Designing a minibinder against a Hyphomicrobiales outer membrane protein

A methionine, with its flexible, sulfur-bearing side chain, ends a strand in the binding site of the target, an outer membrane protein from Hyphomicrobiales. Every structure and every effect on binding described here is computed, not measured.

Target sequence: MSHAIQVREAHFPGRAPIDAYGNGGFRFADMSHQGSIICVPSGVYGIDMVGPMPSRDDISRILQEADEIEIFLIGTGIELLRLPEELRVVLWEKRISTDTMSTGAAVRTFNVLLSENRAVAALLFAVE

Starting 77-residue minibinder: SKESKKEVEKLLKKLDWDIKSLEQLEHLVRFLRKILKILKKKGKKKKEVEFYSRALKVLEEYLEEVKKEFKKKGIKQ

Computed backbone of the complex, before any changes:
């Protein structure tokens, strides 16, 4: 089969603040998405995540757009989860400042940094 | 203090963050310092700078209180 990673069409092509979260989803750009999302310079995309720990595939879009990303916020739900060393090394090599936090803290901080015109991306695990 | 603890609980509810250990509290403090440093360098959103500054102050004071209590009781954390 193809060596290409399955690429999902953007729910919103471009950057948008996250207006609300909860009930397993997120609201942005007058839309609602059920499930987890990744926010990158090219858009806001849905991600199928079983648990709050991102896989290498879950961050593939971050790595693809790394030249346009200085800060990557990872909302891991209500718990603090530490990224595996493999992922931390890959992101460090791309010169991306990365941190994990609650999904709520990630949404708040993403919106603030976005409003400051910073090159911020986020992976947000959906919470109740 | 009781006021300090109440303020921390309010903040954690706003962030939807379930902090259960000294290590996690220290992580939150480092995160807030990092974000505040970024925001002060660019200096545009005064309300958000105030939020992170107050949050950091409240959490640093609480962290000091918690560390003193652990030291008093001889508990390693």
């Amino acid at each position: 089969m193809s060596h290409a990673i399955q690429v999902r069409e953007a729910h919103f092509p471009g950057r948008a603040p996250i207006d609300a979260y909860g009930n397993g989803g997120f609201r942005f750009a007058d839309m609602s998405h059920q499930g987890s999302i990744i926010c990158v310079p090219s858009g806001v995309y849905g991600i199928d995540m079983v648990g709050p720990m991102p896989s290498r595939d879950d961050i593939s879009r971050i790595l693809q757009e790394a030249d346009e990303i200085e800060i990557f916020l990872i909302g891991t739900g209500i718990e603090l989860l530490r990224l595996p060393e493999e992922l931390r090394v890959v992101l460090w090599e791309k010169r991306i400042s990365t941190d994990t936090m609650s999904t709520g803290a990630a949404v708040r901080t993403f919106n603030v940094l976005l409003s400051e015109n910073r090159a911020v991306a986020a992976l947000l695990f959906a919470v109740e | 203090s009781k006021e300090s603890k109440k303020e921390v609980e309010k903040l954690l509810k706003k962030l939807d963050w379930d902090i259960k250990s000294l290590e996690q509290l220290e992580h939150l403090v480092r995160f807030l310092r990092k974000i505040l440093k970024i925001l002060k360098k660019k200096g545009k959103k005064k309300k958000e700078v105030e939020f992170y500054s107050r949050a950091l102050k409240v959490l640093e004071e609480y962290l000091e209180e918690v560390k003193k209590e652990f030291k008093k009781k001889g508990i390693k954390q």

At the start, the binder's W17 and F31 rest against that methionine, M101, while its second helix runs past the target's L80, S97 and T109. Each design makes one edit to the current lead, the best design so far.

Design 1. True or false: D16I would raise affinity for the target. Prediction: false; modelled affinity falls. The binder's loop aspartate only grazes target residues such as Y21, S102 and G104, yet with isoleucine the binder cannot be placed reliably. This loop may need a small, polar side chain.

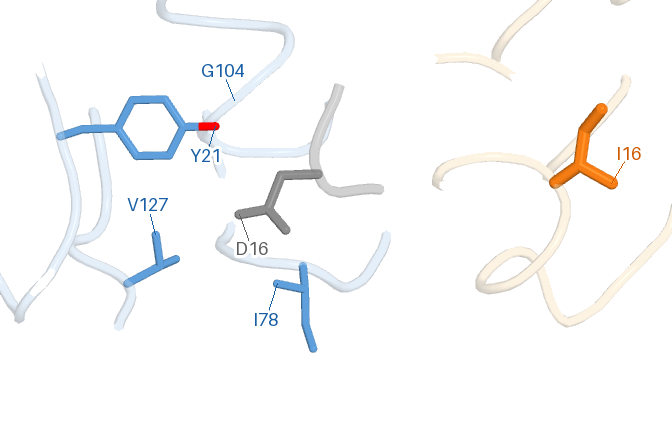
D16I overlaid on the lead's pose, with the old side chain gray, the new one orange, and target Y21, I78, G104 and V127 blue. These views use one predicted model apiece and draw its polar contacts as dashes; the description keeps to bonds found in a majority of the models.

Design 2. Is the K34L variant a stronger binder than the current lead, or a weaker one? Prediction: a weaker one. The lysine, on helix 2, hydrogen-bonds to the target's S97. Leucine's side chain cannot do that, which may be why no dependable bound arrangement emerges.

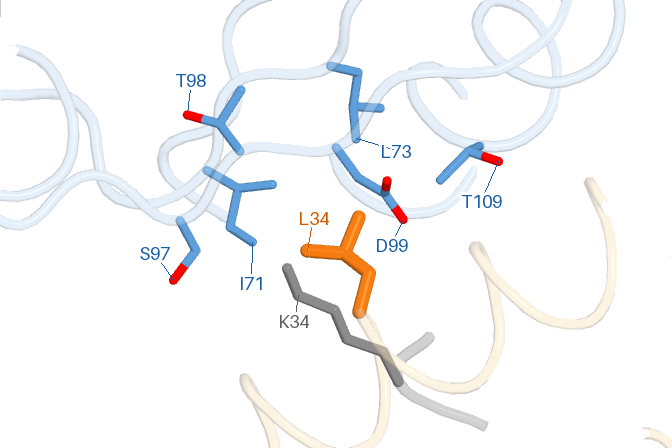
K34L near target I71, L73, S97 and D99.

Design 3. Can I order D16W without worrying about losing binding? Prediction: no, binding is expected to drop. Tryptophan replaces the aspartate's light contacts with a bulky ring, and the binder's placement becomes uncertain. As with isoleucine, hydrophobic bulk seems ill suited to this loop position.

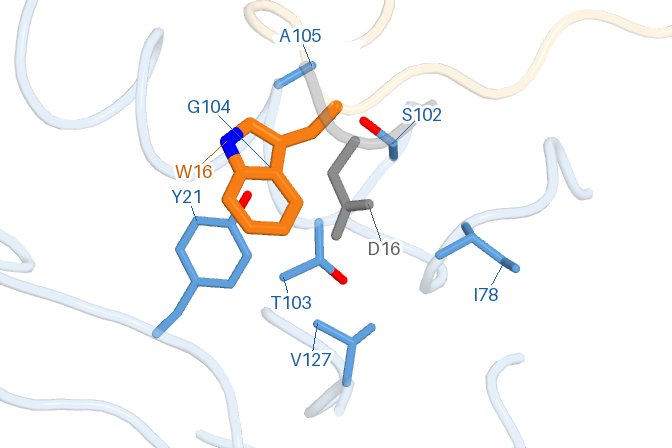
D16W overlaid on the lead's pose, near target Y21, I78, S102 and G104.

Design 4. True or false: I38D would strengthen binding. Prediction: false; computed binding weakens. The helix 2 isoleucine lightly touches the target's I71, L113 and R118, whereas the variant yields no trustworthy complex. A charge is probably costly beside the two hydrophobic residues, even with an arginine nearby.

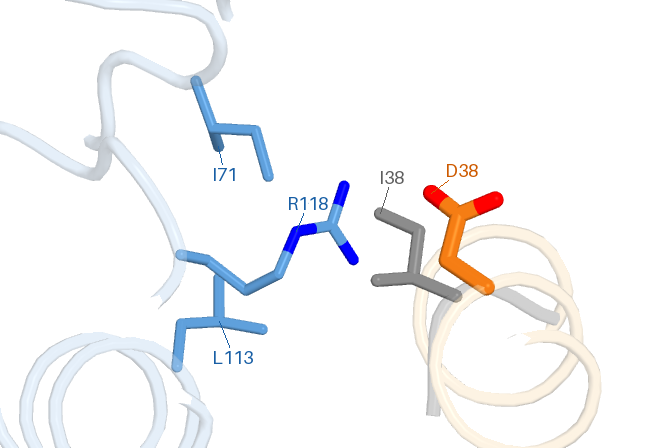
I38D overlaid on the lead's pose, near target I71, L113 and R118.

Design 5. Which better describes K44G, a stronger binder or a weaker one? Prediction: a stronger one. Lysine and glycine alike just brush the target's E116. Elsewhere, the binder's K34 gains a salt bridge to target D99, and its E48 loses one to target R108. The local contact does not explain the gain, though glycine may let the loop between helices 2 and 3 turn more easily. K44G is carried forward.

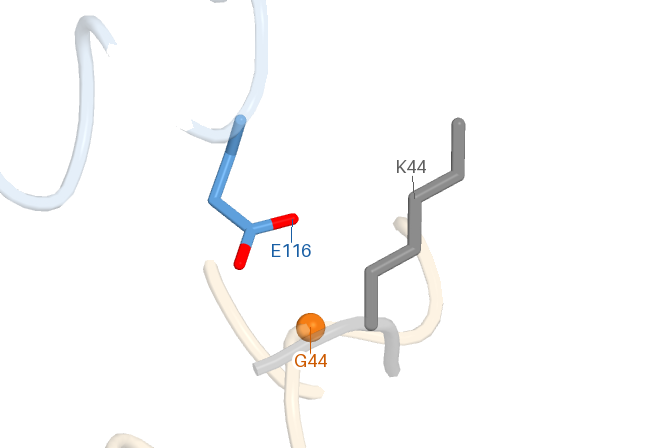
K44G beside target E116.

Design 6. Can I order K14E without risking binding? Prediction: yes, binding should improve greatly. The helix 1 lysine has no lasting target contact, while glutamate forms a salt bridge with the target's R108. The binder's D16 also gains hydrogen bonds to target S102 and G104, as its L15 lets go of S102 and A105. The charge pairing plausibly helps reseat this stretch. K14E joins K44G in the current lead.

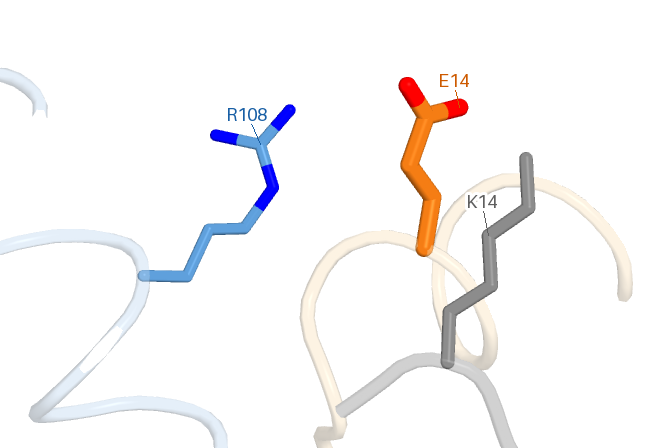
K14E beside target R108.

Design 7. True or false: F31Y would boost affinity. Prediction: false; modelled affinity falls sharply. From helix 2, phenylalanine nestles against the target's L73, D99, M101 and T109. Tyrosine adds a hydrogen bond to T109 but loses the packing with L73 and D99. Accommodating the hydroxyl probably shifts the ring out of a snug fit.

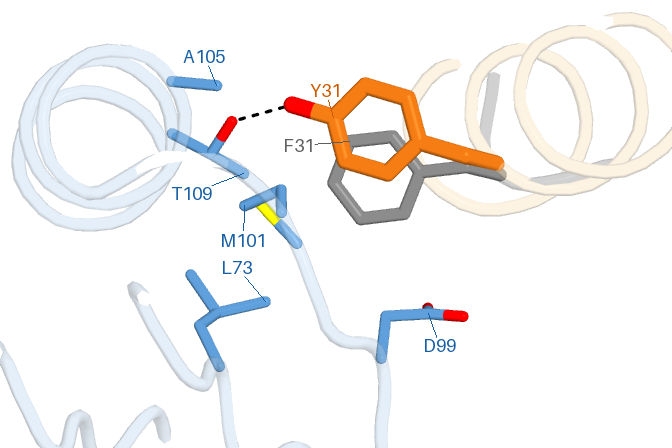
F31Y among target L73, D99, M101 and T109.

Design 8. Does E23F make a stronger binder than the current lead, or a weaker one? Prediction: a much weaker one. This helix 2 position trades a salt bridge with the target's R82 for packing against it. The binder's D16 also loses hydrogen bonds to target S102, G104 and A105, so the cost may come from the ring disturbing how the nearby loop sits.

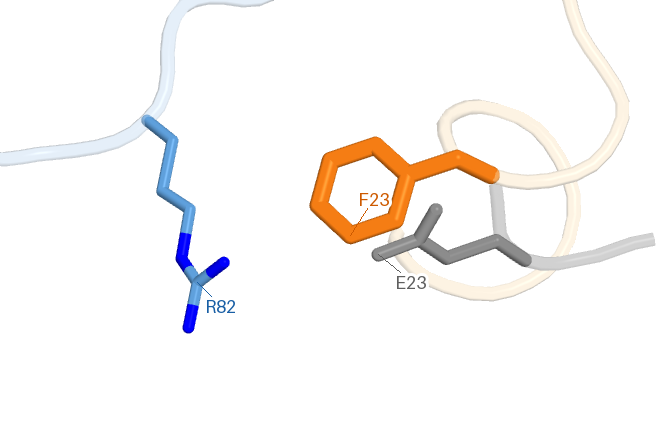
E23F beside target R82.

Design 9. Can I order K42R and expect to keep binding? Prediction: yes, binding should hold steady. The helix 2 lysine skims the target's R118, and arginine puts its positive charge close to that same residue. Any added repulsion appears to matter little. The current lead keeps K42.

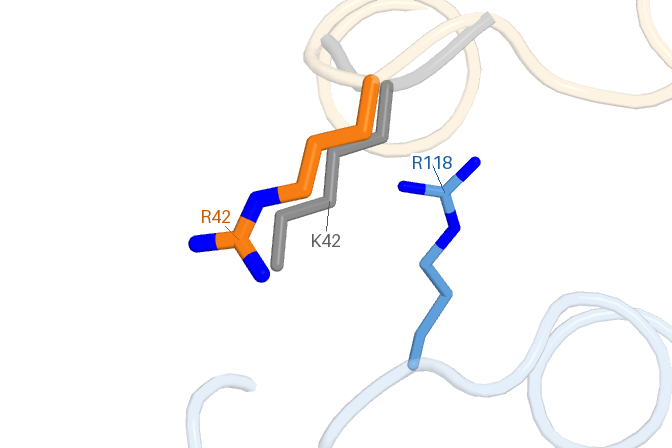
K42R beside target R118.

Design 10. True or false: F51I would tighten binding. Prediction: false; computed binding is far weaker. On helix 3, phenylalanine lies against the target's R108, which isoleucine scarcely reaches. A flat ring likely suits arginine better than a short, branched chain does. A hydrogen bond gained between the binder's H27 and the target's T100 backbone does not compensate.

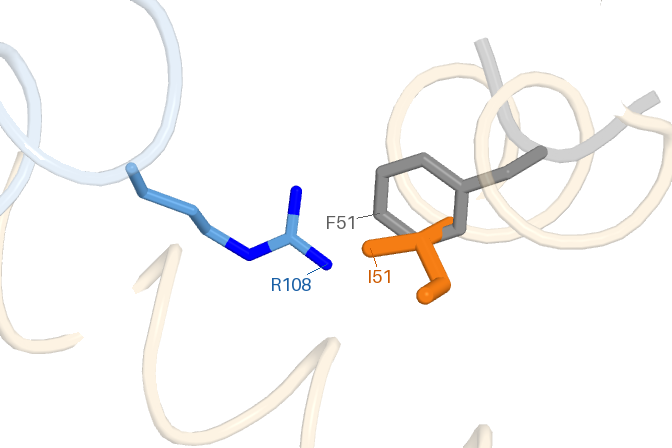
F51I beside target R108.

Design 11. Which better describes K34E, stronger or weaker? Prediction: far weaker. Lysine rests against the target's I71, hydrogen-bonds to S97 and forms a salt bridge with D99. Glutamate keeps none of these, and the binder's D16 loses hydrogen bonds too. Repulsion from D99 is a likely cause; together with K34L, this suggests that the position needs a positive hydrogen-bond donor.

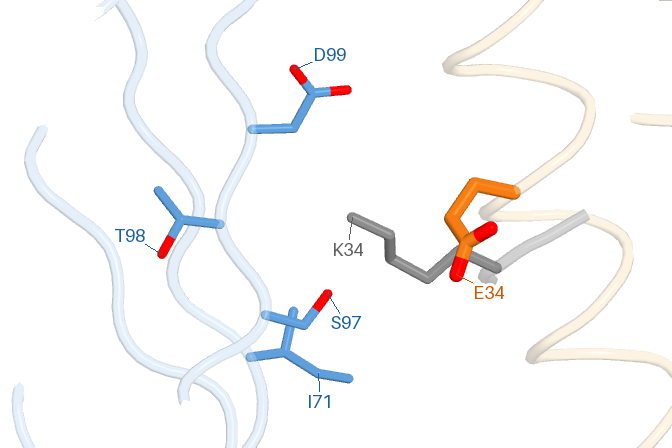
K34E near target I71, S97, T98 and D99.

Design 12. Can I order E48N without fear of weaker binding? Prediction: yes, binding should improve. Both side chains reach from helix 3 to the target's V112, but asparagine also hydrogen-bonds to E116. The binder's K45 gains a hydrogen bond to the backbone of target S115 as well. A neutral amide is presumably a better neighbour for E116 than another negative charge. E48N joins the current lead.

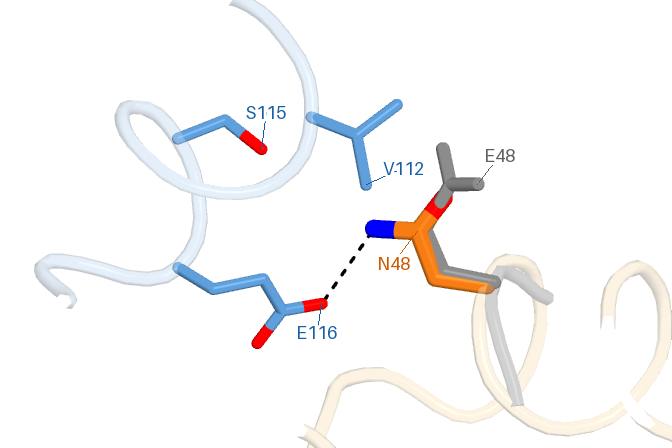
E48N near target V112, S115 and E116.

Design 13. True or false: L15F would increase affinity. Prediction: false; modelled affinity drops steeply. Either residue on helix 1 makes only glancing contact with the target's A105 and R108. Next door, however, the binder's D16 loses its hydrogen bonds to the backbone of target G104 and A105. The larger ring may push that loop out of place.

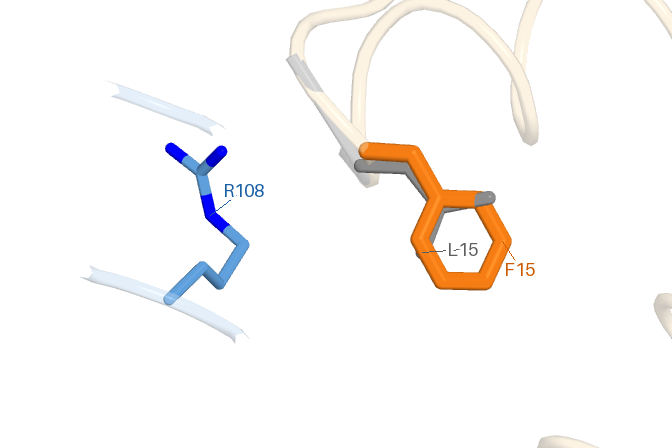
L15F beside target R108.

Design 14. Is E23K a stronger binder than the current lead, or a weaker one? Prediction: neither; it is expected to bind about equally. Lysine gives up the salt bridge to the target's R82 and finds no stable partner. The bridge therefore seems dispensable, which points to the ring as the trouble in E23F. The current lead keeps E23.

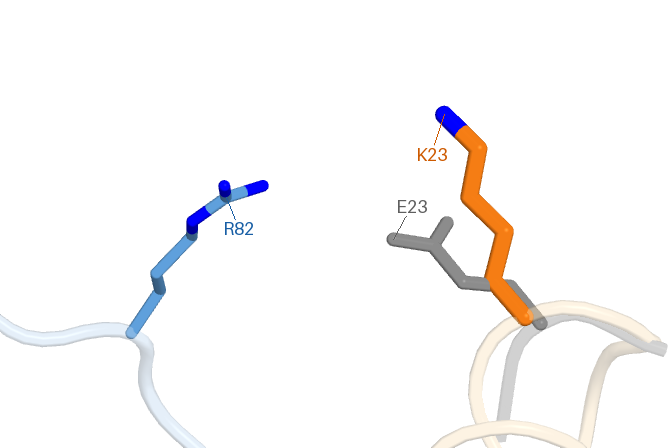
E23K beside target R82.

Design 15. Can I order I38W without sacrificing binding? Prediction: no, binding is expected to fall. In the current lead, isoleucine fits against the target's I71 and R118, and its backbone hydrogen-bonds to R118. Tryptophan keeps I71 but exchanges R118 for S97, and the binder's K41 loses its salt bridge to target E70. Despite new packing elsewhere, the ring is probably too large for this spot.

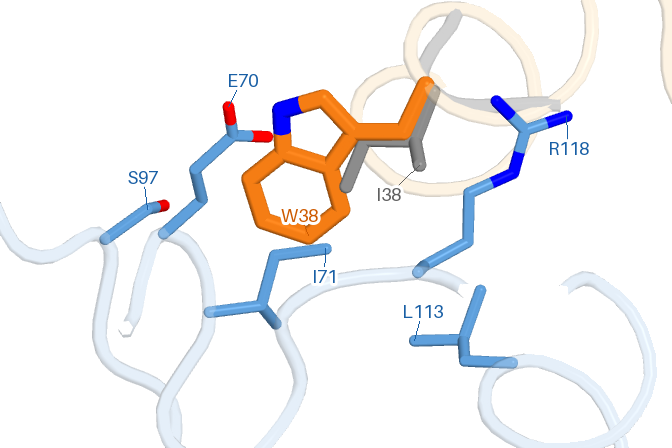
I38W among target E70, I71, S97, L113 and R118.

Design 16. True or false: K42R would boost affinity now that E48N is present. Prediction: false; computed affinity stays about level. Both side chains only graze the target's R118, and new packing between the binder's I38 and target E70 brings no clear benefit. The current lead is unchanged.

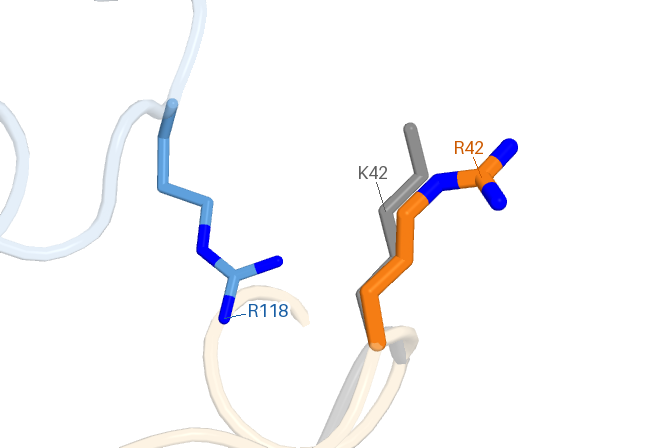
K42R with target R118 alongside.

The best design overall combines K14E, K44G and E48N. It ranks far above the start in predicted binding, and its interface is modelled with confidence.

Final sequence: SKESKKEVEKLLKELDWDIKSLEQLEHLVRFLRKILKILKKKGGKKKNVEFYSRALKVLEEYLEEVKKEFKKKGIKQ

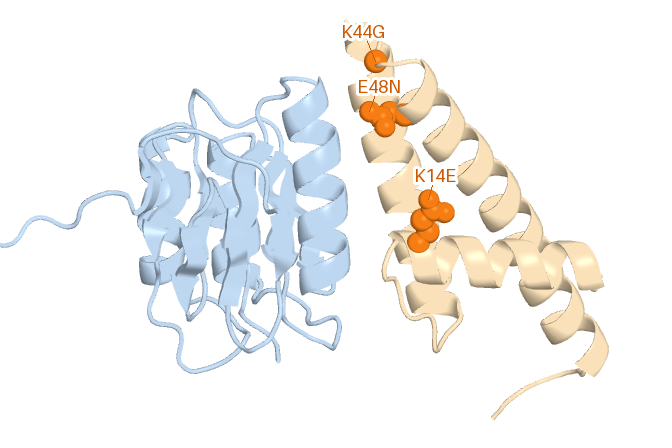
The final complex, with the target pale blue, the binder pale orange, and side chains that differ from the start as orange spheres.

The predictions favor a binder whose W17 and F31 cover the target's M101, with its I35 and I38 extending the hydrophobic contact to target L113 and I71. They prefer phenylalanine at binder position 31 and a medium-sized hydrophobic residue at 38. Phenylalanine is also preferred at 51, although its contact with target R108 is not a steady feature of the final model.

Around that core, they favor aspartate at binder position 16 for target S102, G104 and A105, lysine at 34 for target S97 and D99, asparagine at 48 for target E116, and glycine in the loop at 44. Glutamate is favored at 14, near target R108, though the final model shows a backbone hydrogen bond there in place of the salt bridge. Binder position 23 accepts glutamate or lysine, and 42 accepts lysine or arginine.

In the binder, the predictions argue against hydrophobic residues at 16, leucine or glutamate at 34, a hydroxyl on the ring at 31, a negative charge at 38, and aromatic bulk at 15, 23 or 38.